# Side-chain replacements in a minibinder for a Cytophagales protein

The target was a glycosyltransferase 2-like domain-containing protein from Cytophagales.

Target sequence: MSFLQQNTDSLRKFLSADQMLPPGQHNTSGYPRLTVITPSYNQADFLERTIKSVLNQQYPNLEYIIIDGGSTDHSVDIIRKYEKYLSYWVSEKDKGQVHAINKALQKATGEYISFQNSDDVYFPGTLKRFGEAALKKADDILFGDLYMITVTDEVTELLKTTSYSLDSQILEGMQIHNQSLFFKKSLVDKFGLFDESYRFAFDYEFITRYTADQTATVRKVDGLAGALRVHADAKSSTIATVGKDEHEQIQKLYISRLNIPSISKLRYLWCRFRKIAYFIGRLDFKYIGYRLSR

Starting binder: RRRFNFDDFDEDDDDEDYYAYFFGSVFFDLLDFFFDADDYEDKNGSDEDFDDFLDDYFKENPDLAPILSKLLFIFP

Predicted starting complex, target first:
Amino acid sequence: MSFLQQNTDSLRKFLSADQMLPPGQHNTSGYPRLTVITPSYNQADFLERTIKSVLNQQYPNLEYIIIDGGSTDHSVDIIRKYEKYLSYWVSEKDKGQVHAINKALQKATGEYISFQNSDDVYFPGTLKRFGEAALKKADDILFGDLYMITVTDEVTELLKTTSYSLDSQILEGMQIHNQSLFFKKSLVDKFGLFDESYRFAFDYEFITRYTADQTATVRKVDGLAGALRVHADAKSSTIATVGKDEHEQIQKLYISRLNIPSISKLRYLWCRFRKIAYFIGRLDFKYIGYRLSR
Amino acid sequence: RRRFNFDDFDEDDDDEDYYAYFFGSVFFDLLDFFFDADDYEDKNGSDEDFDDFLDDYFKENPDLAPILSKLLFIFP
Repeated sequence: MSFLQQNTDSLRKFLSADQMLPPGQHNTSGYPRLTVITPSYNQADFLERTIKSVLNQQYPNLEYIIIDGGSTDHSVDIIRKYEKYLSYWVSEKDKGQVHAINKALQKATGEYISFQNSDDVYFPGTLKRFGEAALKKADDILFGDLYMITVTDEVTELLKTTSYSLDSQILEGMQIHNQSLFFKKSLVDKFGLFDESYRFAFDYEFITRYTADQTATVRKVDGLAGALRVHADAKSSTIATVGKDEHEQIQKLYISRLNIPSISKLRYLWCRFRKIAYFIGRLDFKYIGYRLSR
Repeated sequence: RRRFNFDDFDEDDDDEDYYAYFFGSVFFDLLDFFFDADDYEDKNGSDEDFDDFLDDYFKENPDLAPILSKLLFIFP
């Protein structure tokens, strides 16, 4: 059985389970407080799996916030089904995904923030691994890997990340996957909310902005994982050209702000070299072989 | 000395020491390339013709071509 099929079976079992902690107080000792934010708009086909992927993690020190943008499908009925597990939720017309996330950021009380889109999911064990890693060393940004999944939760691809490099972030584009990203709320206080003018690349912008002066600590943590769902109505399927334009705009902005010399093919290839060096240095020949066989 | 051929990689072989040796050699071959590329740019200034450097380098180092053209680009 391939590792993709094993991960498919594991994910489907996890999402179908009802293993949530009961509502009410839990022993939070040894669990950094985490705010998870789910922006929701007309995603009733996937939203329940997203909610279950958060709650089935059984993280005792969780603040879960859902901001629905005035959905017209049965999304609100789904949210009401899980209402007693949520710290806060609202359904009201908004200006889009980033507006919804920013409303939740202003209410968030967690030391760390993570957001999980209403069509995406955490992988099993992710929040336990987050709590362990943050307790050991509370870096400002912790992040992991990404799985690609279908509308039926079939795992089709694994995308491993490397250690964070600002040069790679600027020269190659986004280096961090939102579905396995955890960042300190203090970064929001220091650097500001998300920029609501972006429809797609708001994440590329805020990560670049939060890390540009190199004062924030950023750590890749093995075992953090989430999944991006590929479907016809996803932003990656419907506004990919807008996403490309926004990425280029942000890249040009930070090349200018940081006084980066002209991009050369050699500098870009150094960024690429860093990636293979990362996996060789960790003896991850299985992942190298997996990528070669694709 | 003999360069490792990329096509000789065998995922079914569970010899971790062999893979460490093979990819260790790949790592140093890549370092040699990058140091030579840096030296080329220093001698020739800002180089508009990096593709010409690559073509000449592959002619002198034919085992490097599959490493650079394939292995550097398999990750997102």

All structures and outcomes here are predictions, with no binding measurements behind them.

## The binder's C-terminus and first helix

Step 1 combined F6Y, F27L, F73H and F75E, and was computed to be strongly unfavorable. The variant could not be placed reliably on the target. In the starting binder, F75 lay against target K275, I276, F279, Y287 and R291, while F6, F27 and F73 made smaller nonpolar contacts. Putting a charge in place of so well-surrounded a ring was plausibly costly, although any of the four replacements could have contributed.

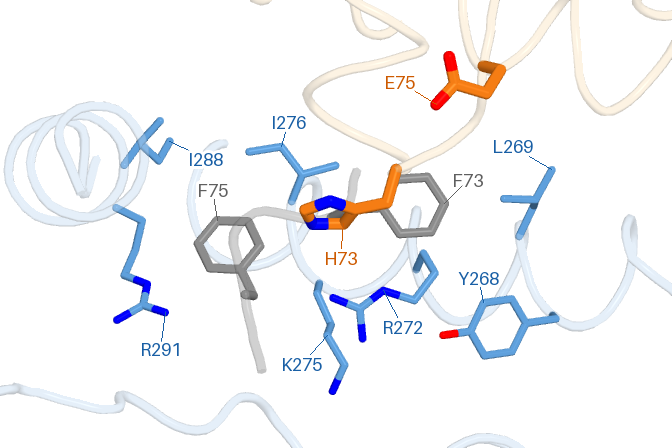
F75E and F73H overlaid on the earlier pose near target L269, R272 and I276, with old side chains gray, new ones orange and target residues blue. These views use one predicted model apiece and draw its polar contacts as dashes; some don't hold up in repeat predictions, and the text doesn't count them.

Step 2, with F23M, F34V, L72I and F75D, was also far inferior by the score and gave no trustworthy binding geometry. Besides again putting an acid at position 75, it removed two rings from the first helix. Binder F23 had met target I280, F285 and I288, and binder F34 had spanned target L266, L269, W270 and F273, a stretch that valine would probably be too short to cover.

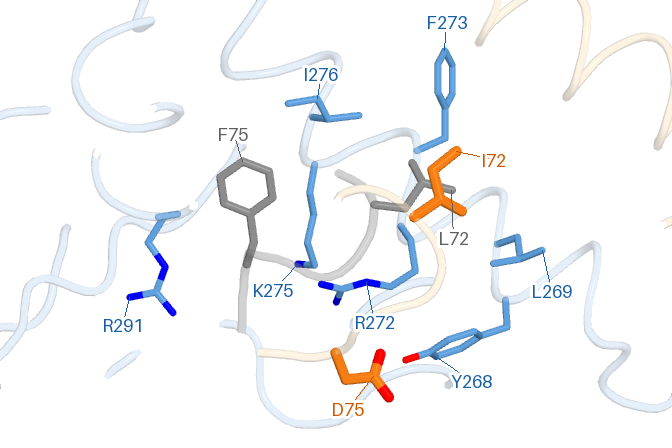
F75D and L72I superimposed on the earlier pose beside target R272, F273 and I276.

In step 3, D38F alone was computed to be favorable and became the running best. The aspartate had only grazed target L266, whereas phenylalanine rested on both L266 and W270. The likely benefit was that a ring could shield these hydrophobic side chains from water, extending the patch covered by binder F34 one helical turn away.

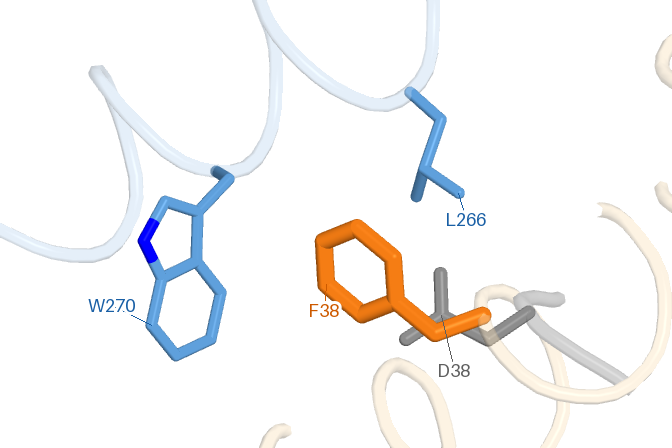
D38F next to target L266 and W270.

Step 4 added A20G, F27Y, F73L and F75V, and the result was far inferior to the running best by the score. Binder V75 kept the backbone hydrogen bond to target R272 and touched R272 and K275, but no longer reached I276, F279, Y287 or R291. Binder L73 traded packing on target Y268 and L269 for a backbone hydrogen bond to R291, and G20 nearly lost touch with target F285. New contacts by binder Y27, L31 and I74 apparently did not compensate.

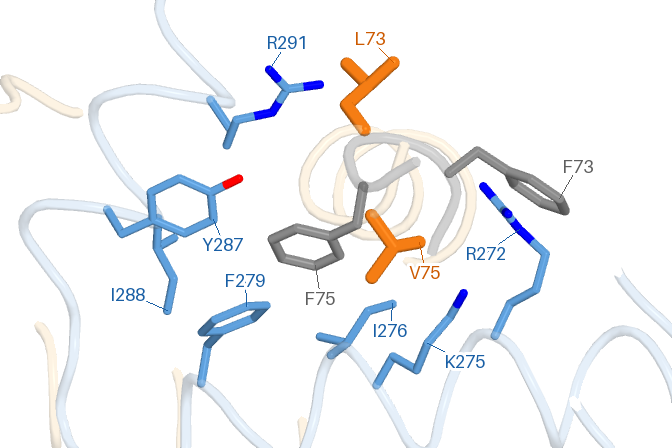
F75V and F73L among target R272, K275, I276, F279 and R291.

## The edges of the interface

The score was essentially unchanged in step 5 by E11D, F27Y, E41Y and I67V, which were not kept. Binder Y27 sat on target F273 and A277 as phenylalanine had, suggesting that it was not the main problem in step 4. The shorter D11 lost its hold on target G289 and Y290, and Y41 exchanged contact with target L266 and a salt bridge to R267 for packing on I263. Position 67 stayed clear of the target.

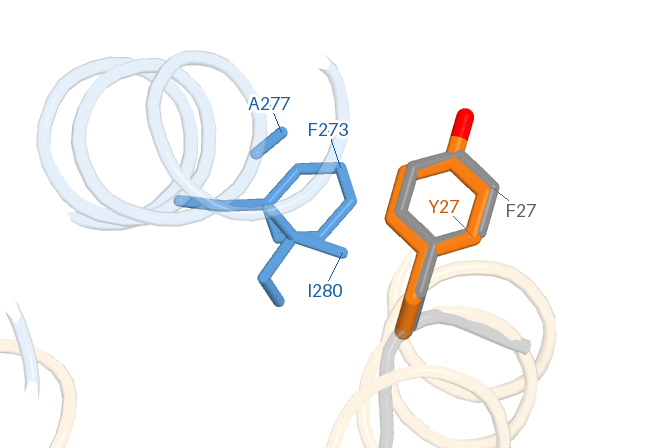
F27Y beside target F273, A277 and I280.

K70V, the only replacement in step 6, was computed to be unfavorable and was dropped. Both side chains merely brushed target L292, so direct contacts do not explain the result. Elsewhere the packing shifted: binder F6 and F9 lost target L292 and G289, respectively, while binder Y19 gained both. Valine suits helices less well than lysine and may have disturbed the third helix.

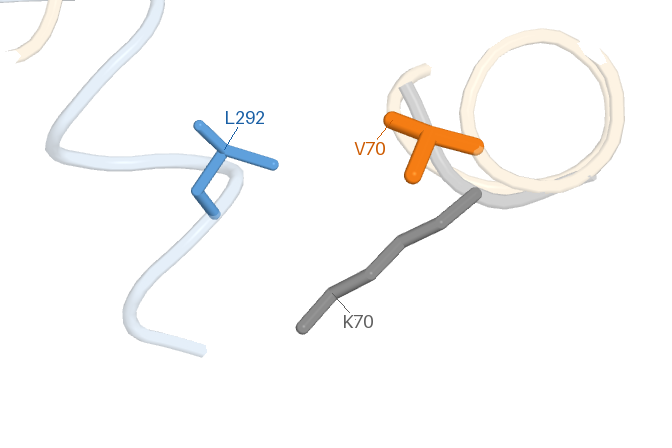
K70V near target L292.

Step 7 introduced E11P, Y19L, E41A and L64M, a set that was superior by the score and became the running best. Binder P11 still lay on target G289 but gave up the glutamate's packing and hydrogen bond at Y290. Binder L19 retained target F285, A41 lost the salt bridge to target R267, and M64 made no lasting contact. The contacts thus offer no clear reason for the gain. Proline may have stiffened its loop, and alanine may have favored the helix, but neither was tested alone.

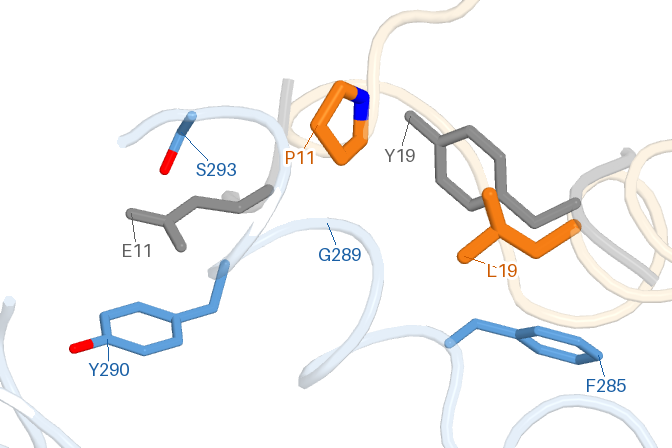
E11P and Y19L with target F285, G289 and Y290.

In step 8, D17E, L19Y, S25N and K59E were computed to be neutral, and the running best stood. Binder positions 17, 25 and 59 had no persistent target contact before or after. Tyrosine at 19 met target F285 just as leucine had, which suggests that either could serve and that Y19L had not driven the previous gain.

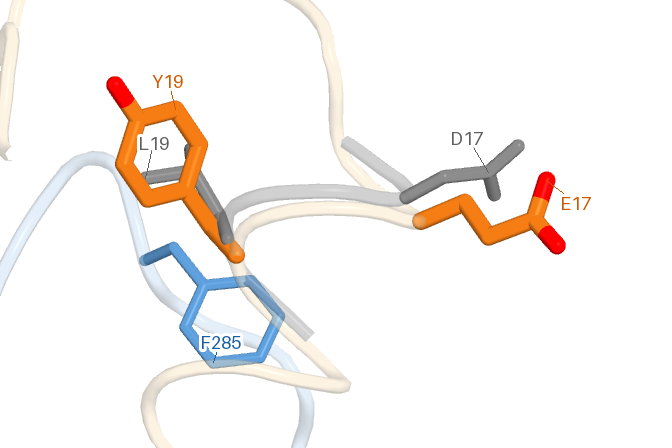
L19Y and D17E shown with target F285.

Step 9 brought together L19Y, A20F, M64F and I74K, and proved far inferior by the score. Binder I74 had packed against target R291 and L292, with a backbone hydrogen bond to R291. Lysine lost all of this and only skimmed target R272, perhaps repelled by the nearby arginines. The bulky binder F20 also left target F285 for L283. Since Y19 kept its contact and F64 made none, positions 74 and 20 were the likelier causes.

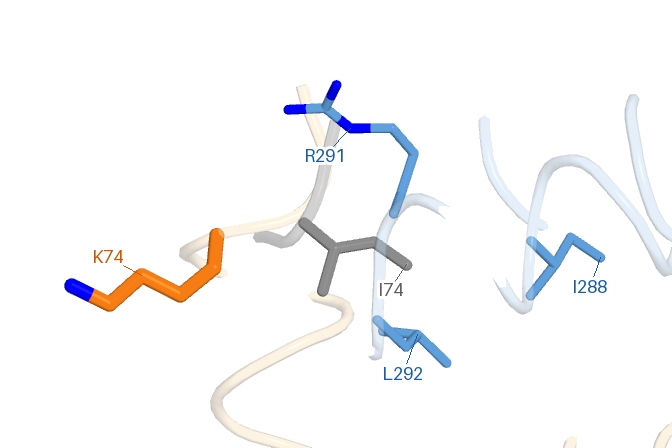
I74K near target I288, R291 and L292.

## The patch around target L266 and W270

Step 10, comprising P11E, L19Y, S25N and F38D, was computed to be unfavorable. Binder D38 touched target W270 and hydrogen-bonded to it but no longer covered L266, while E11 lost the contact that proline had made with target G289. L19Y and S25N had been tolerated in step 8. Together with step 3, this suggested that a hydrogen bond at position 38 was a poor substitute for a ring, though P11E may have shared in the loss.

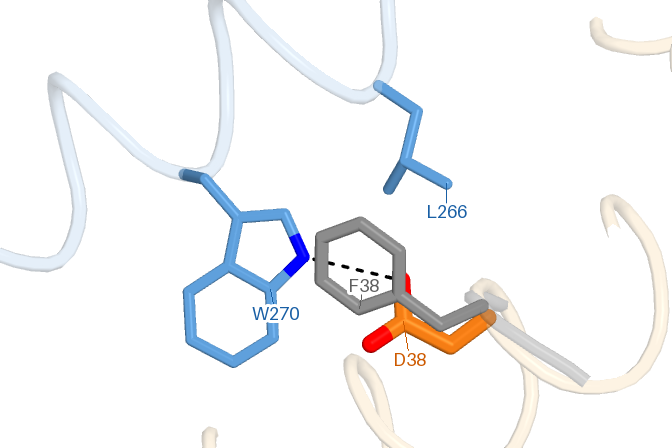
F38D beside target L266 and W270.

With F6W, F9A, E16D and F34L, step 11 came out far inferior by the score. Binder L34 still reached target L269, W270 and F273 but missed L266, as did binder A37. In the N-terminal loop, A9 gave up target G289 and L292, although W6 stayed on L292. Binder D16 lost a marginal contact with target F285. Shrinking two phenylalanines probably left hydrophobic surface uncovered at both ends of the site.

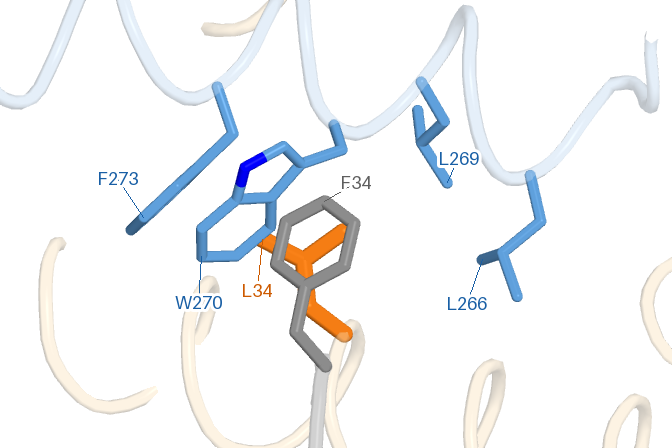
F34L against target L266, L269, W270 and F273.

## The third helix and its flanking loops

F73P, in step 12, was computed to make little difference and was not adopted. The binder's ring had touched target Y268, L269 and R272, whereas proline only grazed R272. Meanwhile, binder P76 gained a backbone hydrogen bond to target K275, and binder F23 reached target L292. These gains may have offset the loss, or the ring at 73 may have contributed little.

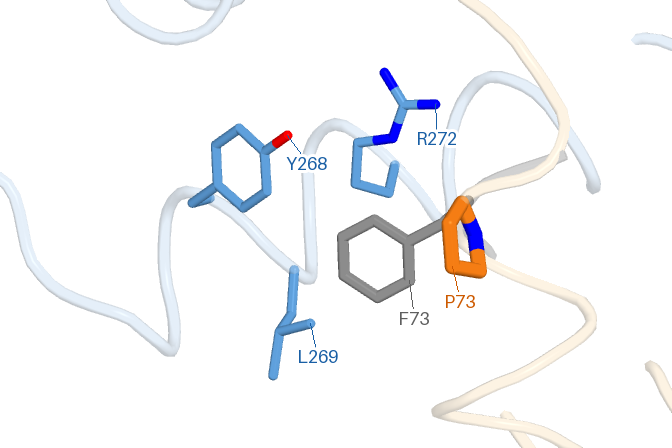
F73P near target Y268, L269 and R272.

Step 13 made A37L, D47L, L72F and F75Y, which together were computed to be strongly unfavorable. No dependable pose emerged, so only the old contacts offer clues. Binder A37 had rested on target L266 and binder L72 on target R272, where larger side chains might clash, while D47 had scarcely touched the target. The added hydroxyl at 75 might also have fitted poorly.

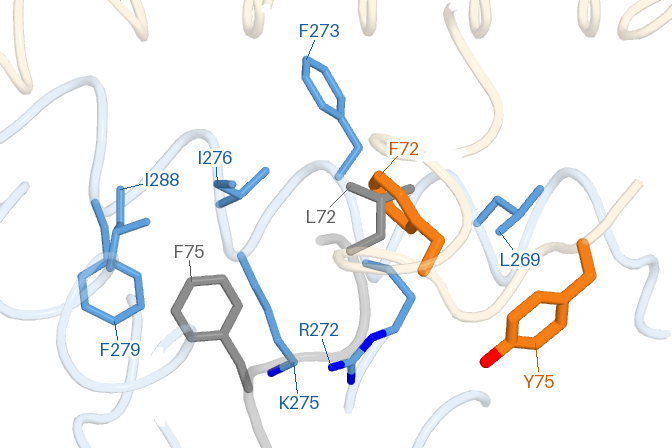
F75Y and L72F laid onto the earlier pose near target R272, I276 and F279.

In step 14, N61Y left the score about level and was not retained. Neither side chain at this loop position engaged the target consistently, so the ring presumably had nothing to cover. A new hydrogen bond between binder D47 and target S264 brought no evident benefit.

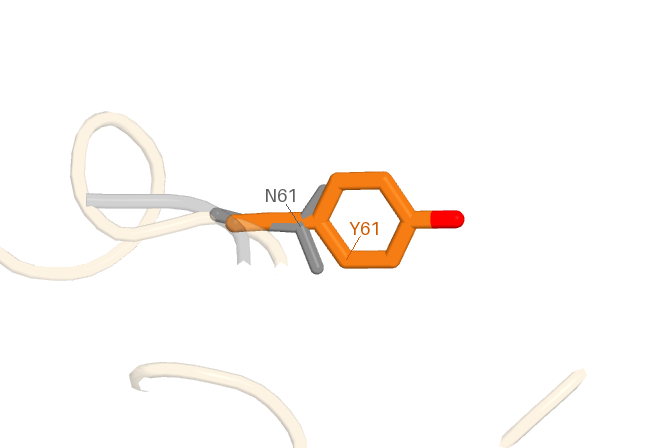
N61Y, with no target residue close enough to be drawn.

## What the target wants from a binder

The overall best design came from step 7 and carried E11P, Y19L, D38F, E41A and L64M. It was far superior to the start by the score, with a confidently predicted interface.

Final binder: RRRFNFDDFDPDDDDEDYLAYFFGSVFFDLLDFFFDAFDYADKNGSDEDFDDFLDDYFKENPDMAPILSKLLFIFP

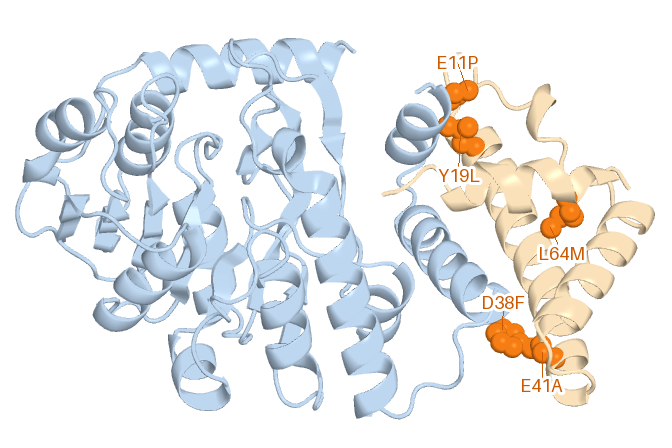
The final complex, with the target pale blue, the binder pale orange and side chains that differ from the start as orange spheres.

The predictions favor a broad hydrophobic face against the target's C-terminal helices. On the binder's first helix, that means phenylalanines at 34 and 38 over target L266 and W270, a ring at 27 on target F273, and F23 against target I280, F285 and I288. Position 38 has the clearest support, having been changed alone. Binder F50 and the salt bridge from binder D51 to target K265 also persisted, but were never varied.

At the binder's C-terminus, the predictions favor a nonpolar I74 and phenylalanine at 75, with backbone hydrogen bonds to target R291 and R272. Every variant that altered either residue fared far worse, though always alongside other replacements. Binder F6 and F9 cover target L292, and K70 appears worth keeping despite its slight contact.

Positions 19 and 73, and noncontacting sites such as 25, 59 and 61, seem more permissive. The changes to avoid, as far as these predictions show, are charges at 38, 74 or 75, smaller side chains at 9, 34 or 75, and possibly extra bulk at 20, 37 or 72.